Target, a DUF2141 domain-containing protein: MNSTTLLFATITSLLLTTTTYAGEVEFNIDGVNDDSSKLYVQIFKGEENYQNGNAESATITKAKNGKASISFKNLDKGDYALRFFHDQNNNGKLETNLFGMPVEGYGFSNNAKPNFGPVSYQQIKFSVSDDVSKVVNESTVIY

Starting minibinder: MKKISREEFEEVIRFFQRHVAFNPNKESRKKILKKMEEYREILGEEDFKILREKFKKFLKDLE

Modelled complex:
Amino acid sequence: MNSTTLLFATITSLLLTTTTYAGEVEFNIDGVNDDSSKLYVQIFKGEENYQNGNAESATITKAKNGKASISFKNLDKGDYALRFFHDQNNNGKLETNLFGMPVEGYGFSNNAKPNFGPVSYQQIKFSVSDDVSKVVNESTVIY
Amino acid sequence: MKKISREEFEEVIRFFQRHVAFNPNKESRKKILKKMEEYREILGEEDFKILREKFKKFLKDLE
């Protein structure tokens, strides 16, 4: 009679705690001329996404006393850019019609100012790094 | 027909400055040029020339 030996393999569960970097960006907008209409705020990761309008995340908010503060959370490390517009006619678009007044406000990270040309990613980029849990950026609305 | 006011013309200039600033890629710039041409009739040739002169560097880069 052959003896059958049952090998019981103990599987030791290794609990791997991974620390996921979860950066936060706070974007502070001031100079908003109307609290009752919407601000459309976009964050982009990397130059290609900015060039192609492929936002990492977006949010809609309103100012209080001409100021707004927006947070984007759970961001990986990397370079980012912010832009926004103030939709004063509530059409959800940056464009105007022919003589469609009032003029909509806008802005970019790093308080970048245009000069009759495109605002480049290099002007507006900022870093989210492992060393800092929260990055603060600012812009004053341009009308 | 009523002549466009100075204020209305300044708003058109601000409109194009905003759209040029907000659209960093080449295809968007071509669409802005086409939109600018839509304003020719309303502005008249003198004001339209002034508009294009303001954006001459942007327009030159389109080729």
């Amino acid at each position: 009679m052959n003896s059958t030996t049952l090998l019981f393999a103990t599987i030791t569960s290794l609990l791997l705690t991974t620390t996921t970097y979860a950066g936060e960006v706070e974007f502070n907008i001031d100079g908003v001329n109307d609290d009752s209409s919407k601000l459309y705020v976009q964050i982009f990761k990397g130059e290609e996404n900015y060039q192609n309008g492929n936002a990492e995340s977006a949010t809609i908010t309103k100012a209080k006393n001409g100021k707004a503060s927006i947070s984007f959370k759970n961001l990986d490390k990397g370079d980012y850019a912010l832009r926004f517009f103030h939709d004063q006619n509530n059409n959800g678009k940056l464009e105007t019609n022919l003589f469609g007044m009032p003029v909509e406000g806008y802005g970019f990270s790093n308080n970048a100012k245009p000069n009759f040309g495109p605002v480049s990613y290099q002007q507006i980029k900022f870093s989210v790094s492992d060393d800092v849990s929260k990055v603060v950026n600012e812009s004053t609305v341009i009308y | 027909m009523k002549k466009i006011s100075r204020e209305e013309f300044e708003e058109v200039i601000r409109f194009f400055q905003r759209h040029v600033a907000f659209n960093p890629n080449k295809e968007s710039r071509k669409k802005i040029l086409k939109k600018m041409e839509e304003y020719r009739e309303i502005l008249g040739e003198e004001d339209f020339k002034i508009l294009r002169e303001k954006f001459k560097k942007f327009l030159k880069d389109l080729e």

All structures and binding outcomes below are computed predictions, and none has been measured.

## Candidate 1

Editing the binder from E to G at position 11, F to Y at position 15, F to L at position 22 and P to V at position 24 has a neutral predicted influence on binding. Binder L22 gives up target F84, F85 and L94, but keeps Y106, F108 and a backbone hydrogen bond to R83. Binder G11 loses target M101, while Y15 adds target E95 and V24 adds target P118, possibly compensating. The starting design remains the baseline.

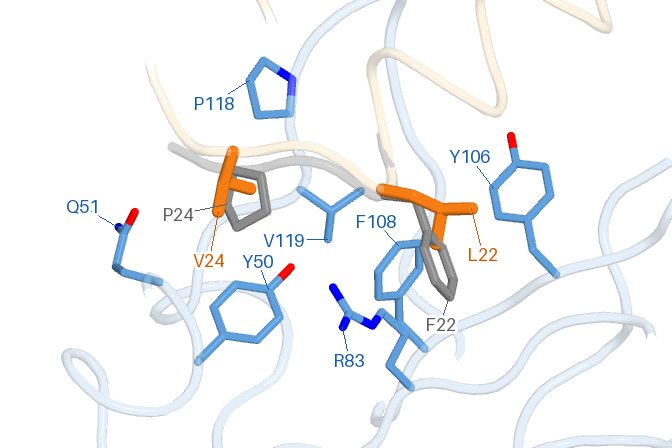
F to L at position 22 and P to V at position 24, with old side chains gray, new ones orange, and target residues including Y50, R83 and Y106 blue. Here and below, any dashes link polar atoms that lie close in one sampled model; the text goes by what most predictions agree on, which may be fewer bonds.

## Candidate 2

With I to M at position 4, R to H at position 18, F to Q at position 22 and F to Y at position 55, the binder is predicted to grip worse. It cannot be placed reliably. Polar Q22 may suit the target's aromatic patch around Y106 and F108 poorly, but its effect is not isolated.

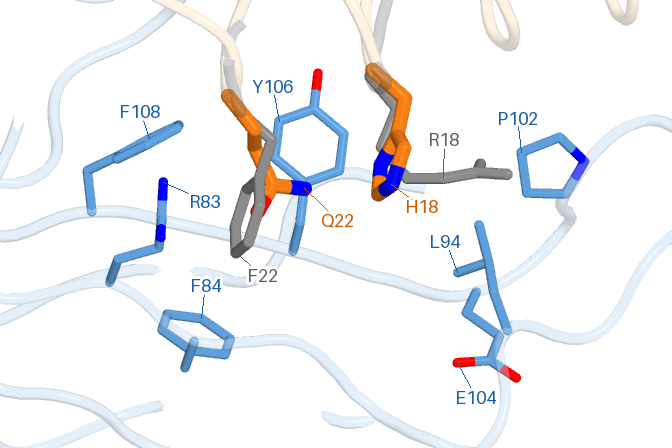
F to Q at position 22 and R to H at position 18, with target R83, E104 and Y106.

## Candidate 3

The variant carrying E to K at position 8, I to W at position 13, A to I at position 21 and R to E at position 29 is expected to bind worse. Its placement is uncertain. Binder A21 originally fits against target F108 and P114, where isoleucine may be too bulky.

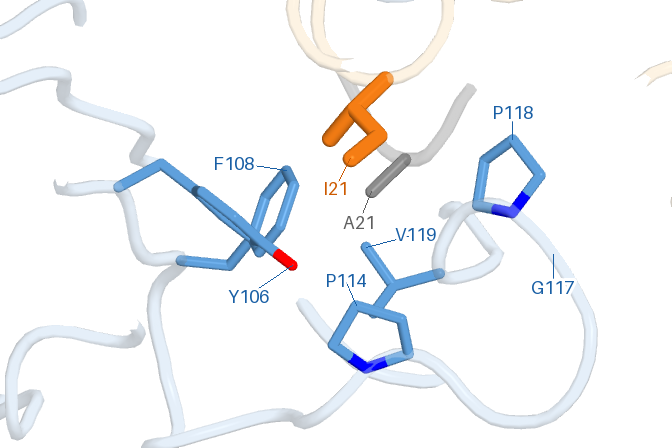
A to I at position 21, with target F108, P114 and V119.

## Candidate 4

Predicted binding after R to A at position 18, A to M at position 21, N to H at position 25 and Y to K at position 39 is reduced. No dependable complex emerges. Crowding at position 21 is again plausible, as is removal of the side chains that meet target Y106, Q51 and L98.

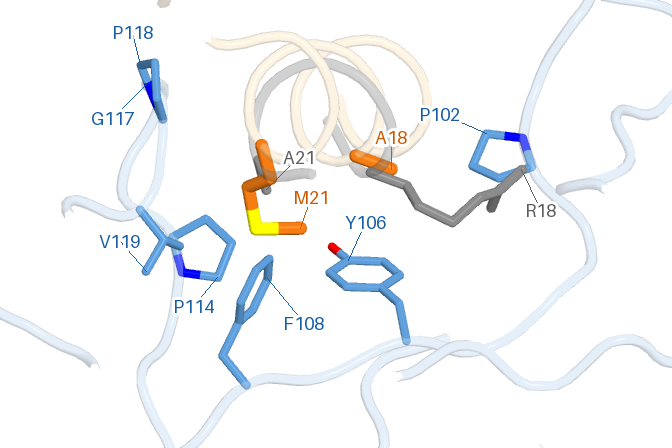
A to M at position 21 and R to A at position 18, with target Y106, F108 and P114.

## Candidate 5

For R to P at position 18, in helix 1, modelled binding is about level with the baseline. Proline still lies against target L94 and Y106 but lacks arginine's hydrogen bond to the E104 backbone, suggesting that this bond is dispensable here. The edit is not kept.

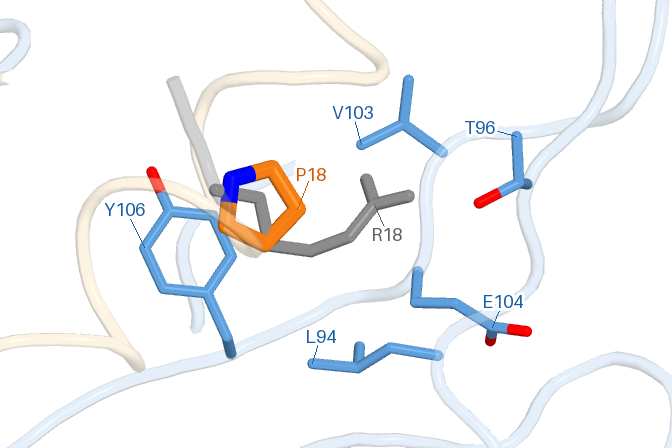
R to P at position 18, with target L94, E104 and Y106.

## Candidate 6

R to M at position 18 with H to L at position 19 is predicted to make little difference. Binder M18 retains target L94 and Y106 and meets E104 without a hydrogen bond, while L19 loses histidine's contact with target L94. Packing alone may suffice at position 18 in this setting. The baseline stands.

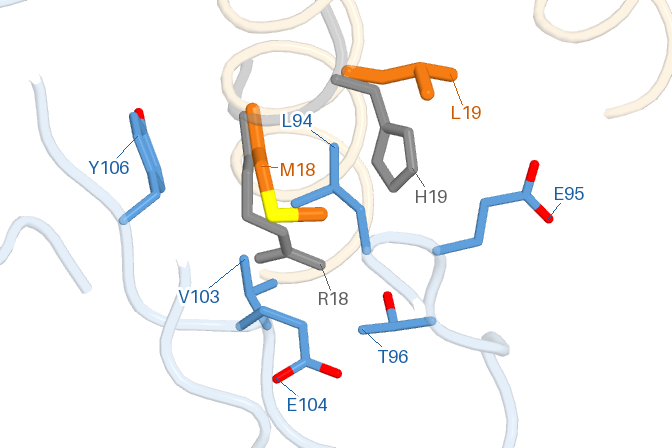
R to M at position 18 and H to L at position 19, with target L94, E104 and Y106.

## Candidate 7

Together, E to L at position 8, F to P at position 15, R to K at position 18 and F to G at position 22 disfavor predicted binding. The binder finds no convincing position. Glycine removes the ring that meets target Y106 and F108, and both glycine and proline could destabilize helix 1.

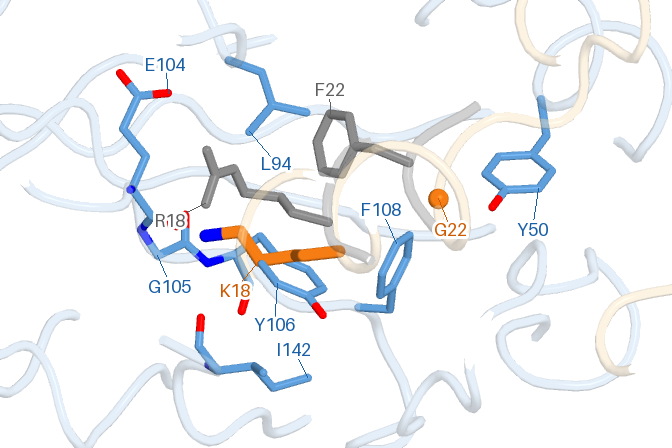
F to G at position 22 and R to K at position 18, overlaid on the baseline pose with target E104, Y106 and F108.

## Candidate 8

With F to Y at position 22, Y to A at position 39, K to I at position 54 and F to I at position 55, the modelled grip is worse. The original residues engage the target's aromatic patch, L98 and F116. The new arrangement is too uncertain to show which edit matters.

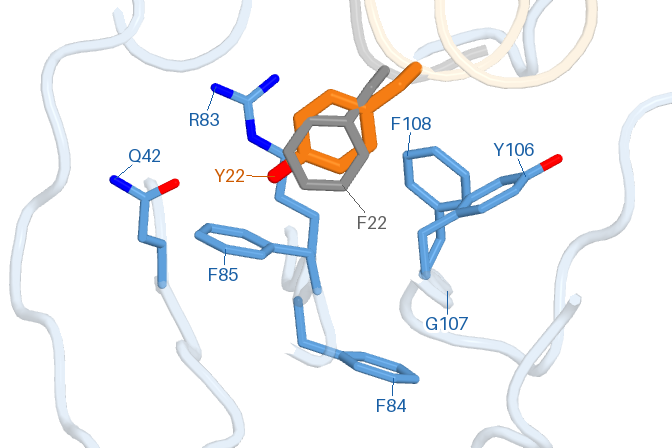
F to Y at position 22, with target R83, F85, Y106 and F108.

## Candidate 9

The variant with Q to N at position 17 and F to M at position 22 is predicted to bind better. The shorter binder N17 keeps target F116, adds a hydrogen bond to its backbone and reaches P114. Flexible M22 retains target R83, F85, Y106 and F108, though binder A21 loses its backbone hydrogen bond with target V119. Either edit could account for the gain, and both enter the new baseline.

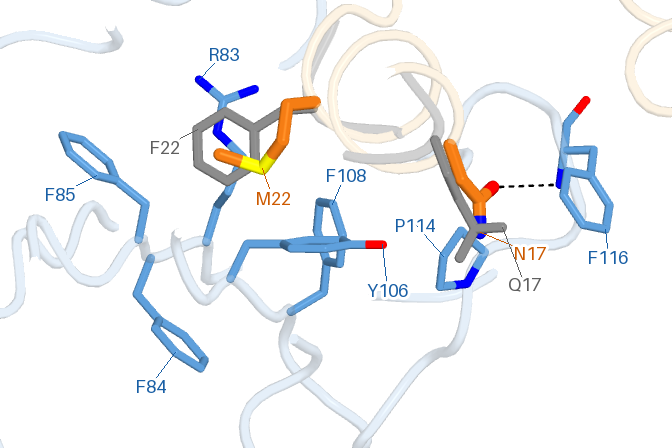
F to M at position 22 and Q to N at position 17, with target R83, Y106, P114 and F116.

## Candidate 10

Computed binding after N to Q at position 17, R to K at position 18, H to A at position 19 and M to F at position 22 is greatly reduced. No reliable pose results. Reversing the previous edits probably contributes, but the starting design docks with Q17 and F22, so K18 or A19 may also matter.

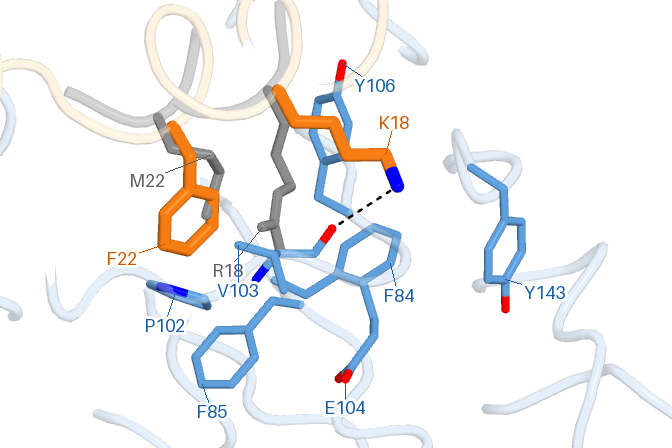
M to F at position 22 and R to K at position 18, with target F85, E104 and Y106.

## Candidate 11

For F to W at position 55, in helix 3, the prediction is looser binding. Tryptophan still meets target F116, but binder N17 no longer rests against that residue. The larger ring may disturb their fit, and F55 stays.

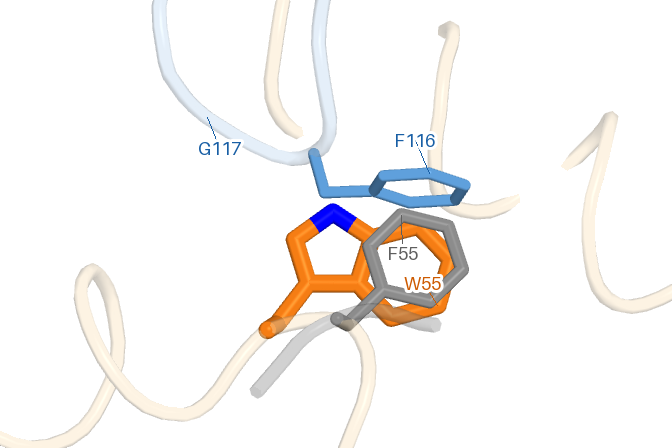
F to W at position 55, with target F116 and G117.

## Candidate 12

F to M at position 55 is a large predicted impairment. Both side chains touch target F116, so the contacts do not explain it. Alongside the tryptophan result, it suggests a preference for a ring of phenylalanine's size.

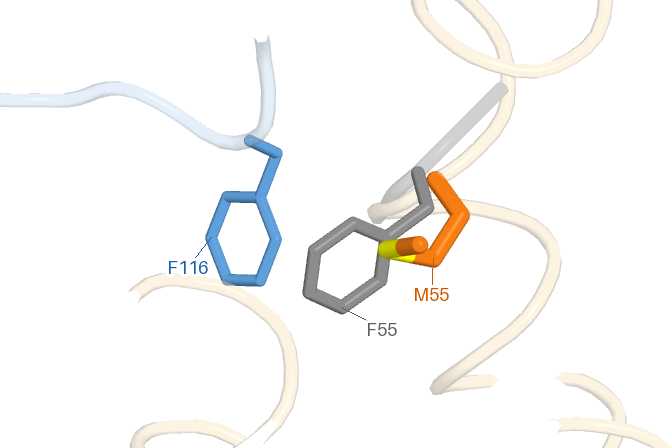
F to M at position 55, with target F116.

## Candidate 13

Combining K to R at position 2, F to A at position 15, H to L at position 19 and V to T at position 20 favors predicted binding. Binder T20, similar in shape to valine but bearing a hydroxyl, hydrogen bonds to the target G117 backbone. Binder A15 drops target T96 and keeps M101, which binder F16 and K35 now also meet and L19 grazes. Binder Y39 trades target L98 for a hydrogen bond to the F99 backbone, while binder R2 makes no lasting contact.

Removing bulk at position 15 may let the target loop settle closer, although no edit is isolated. All four join the baseline.

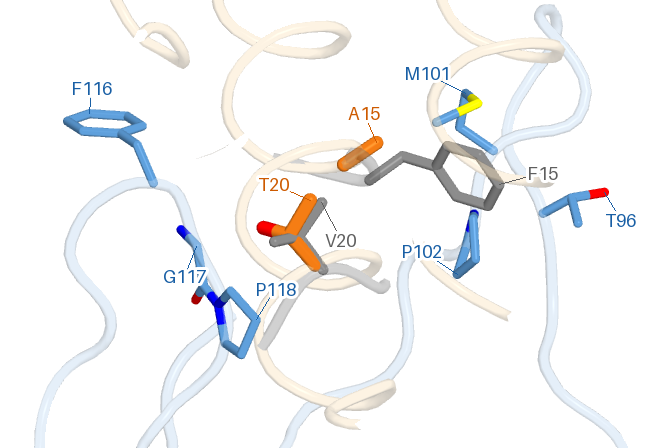
V to T at position 20 and F to A at position 15, with target T96, M101 and G117.

## Candidate 14

With R to Q at position 29, in helix 2, the binder is predicted to grip better. Glutamine rests against target P118, which arginine only brushes, and binder A21 regains its backbone hydrogen bond with target V119. A shorter, neutral side chain may seat this loop better. This candidate becomes the baseline.

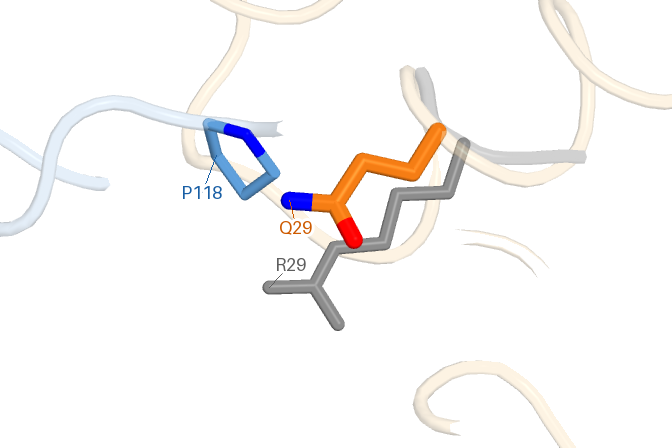
R to Q at position 29, with target P118.

## Candidate 15

The variant with V to I at position 12 and Q to W at position 29 is expected to bind far worse. These positions still meet target F99 and P118 respectively, but the bond between binder A21 and target V119 disappears. Added bulk at either site may shift the fit.

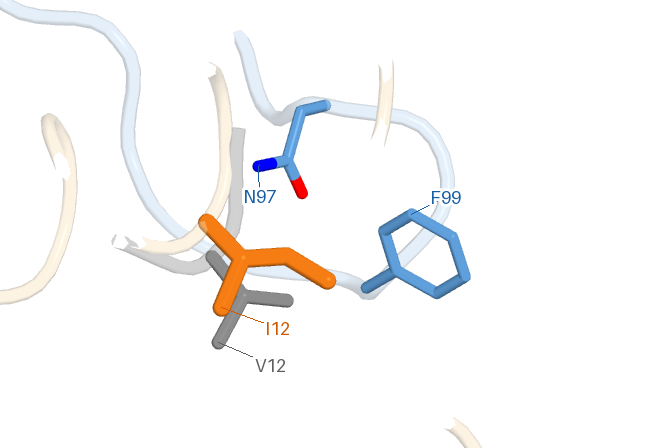
V to I at position 12, with target N97 and F99.

## Candidate 16

Predicted binding after N to I at position 17, T to Y at position 20, N to R at position 23 and I to F at position 42 is sharply reduced. The complex is no longer modelled reliably. Replacing the side chains that hydrogen bond to target F116 and G117 is a plausible cause.

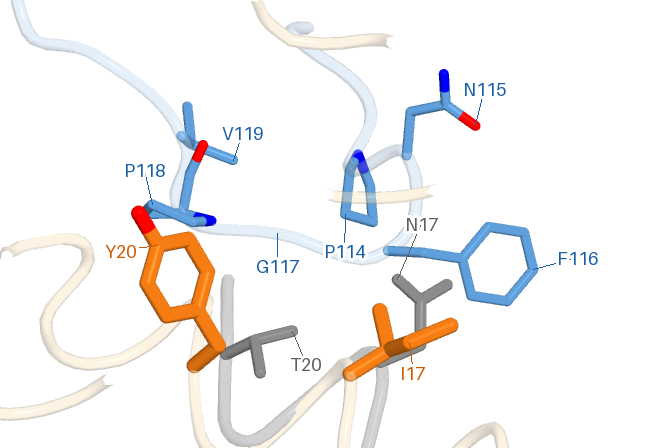
N to I at position 17 and T to Y at position 20, overlaid on the baseline pose with target F116, G117 and P118.

## Candidate 17

For R to K at position 18 with M to Y at position 22, modelled binding is looser. Binder K18 hydrogen bonds to the backbone of target V103 and E104, where arginine uses P102 and E104. Binder Y22 gains target F85 but loses F108. Either rearrangement could be responsible.

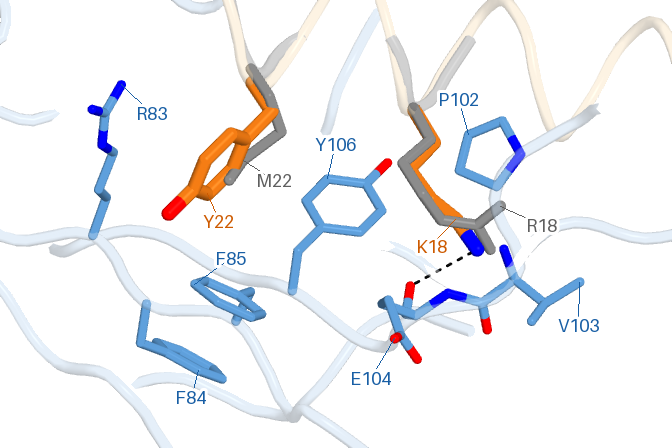
M to Y at position 22 and R to K at position 18, with target F85, V103, E104 and Y106.

## Candidate 18

F to G at position 16 with R to K at position 18 is a predicted impairment. Lysine preserves the hydrogen bonds to target P102 and E104, but binder positions 15, 16 and 39 all stop packing against target M101. That hydrophobic loss seems the likelier cause, though lysine may contribute.

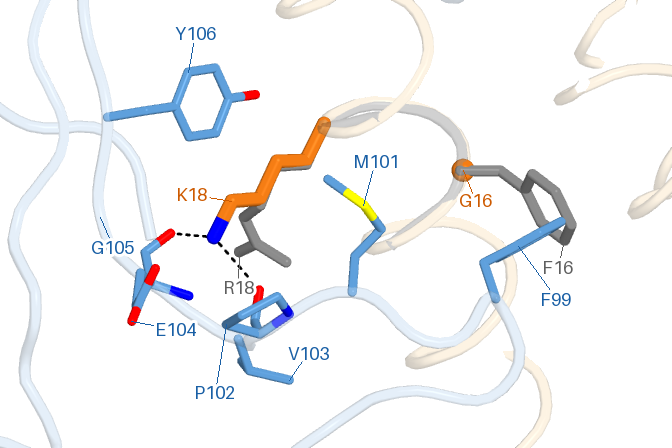
R to K at position 18 and F to G at position 16, with target M101, P102 and E104.

## Candidate 19

Together, E to Q at position 8, F to L at position 16, T to F at position 20 and K to Q at position 35 disfavor predicted binding. Binder F20 lacks threonine's hydrogen bond to target G117, and Q35 leaves target M101, which L16 retains. These losses may outweigh the closer fit of binder Q8 against target L98 and F99.

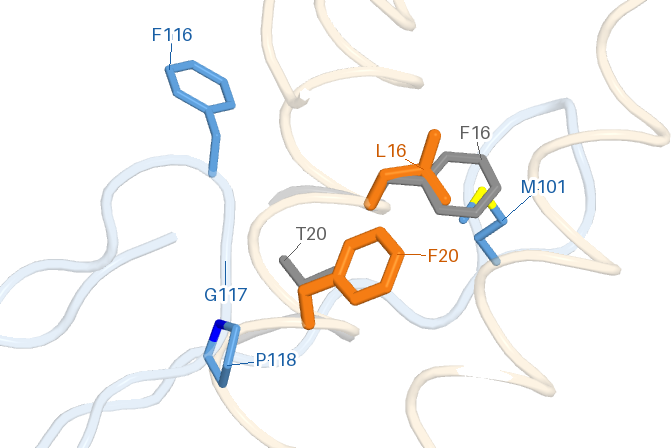
T to F at position 20 and F to L at position 16, with target M101 and G117.

## Final design and target preferences

Candidate 14 is the best overall, with far better predicted binding than the start. It carries the edits of candidates 9, 13 and 14, and its interface is modelled with confidence.

Final sequence: MRKISREEFEEVIRAFNRLTAMNPNKESQKKILKKMEEYREILGEEDFKILREKFKKFLKDLE

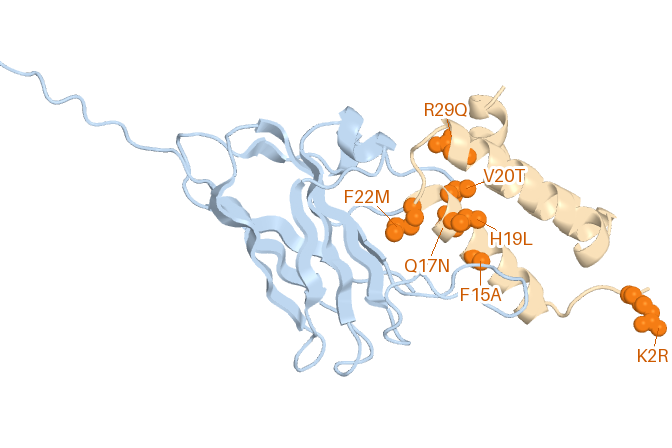
The final complex, with the target pale blue, the binder pale orange and side chains that differ from the start as orange spheres.

The predictions favor an interface centered on binder helix 1, with polar side chains that reach the backbone of target loops: N17 to F116, T20 to G117, and R18 to P102 and E104. Position 18 is tolerant in the starting design, so the need for arginine is less certain.

They also favor hydrophobic cover for target F99 and M101, supplied by binder V12, A15, F16, L19 and Y39. Against target Y106 and F108, the preference appears to be a small residue at position 21 and a nonpolar one such as methionine at position 22. Single edits give the clearest support to binder Q29 against target P118 and binder F55 against target F116.

The predictions disfavor tryptophan or methionine at position 55. Less certainly, because those edits come in groups, they argue against added bulk at positions 12, 20, 21 and 29, glycine at position 16, and glycine, glutamine or tyrosine at position 22.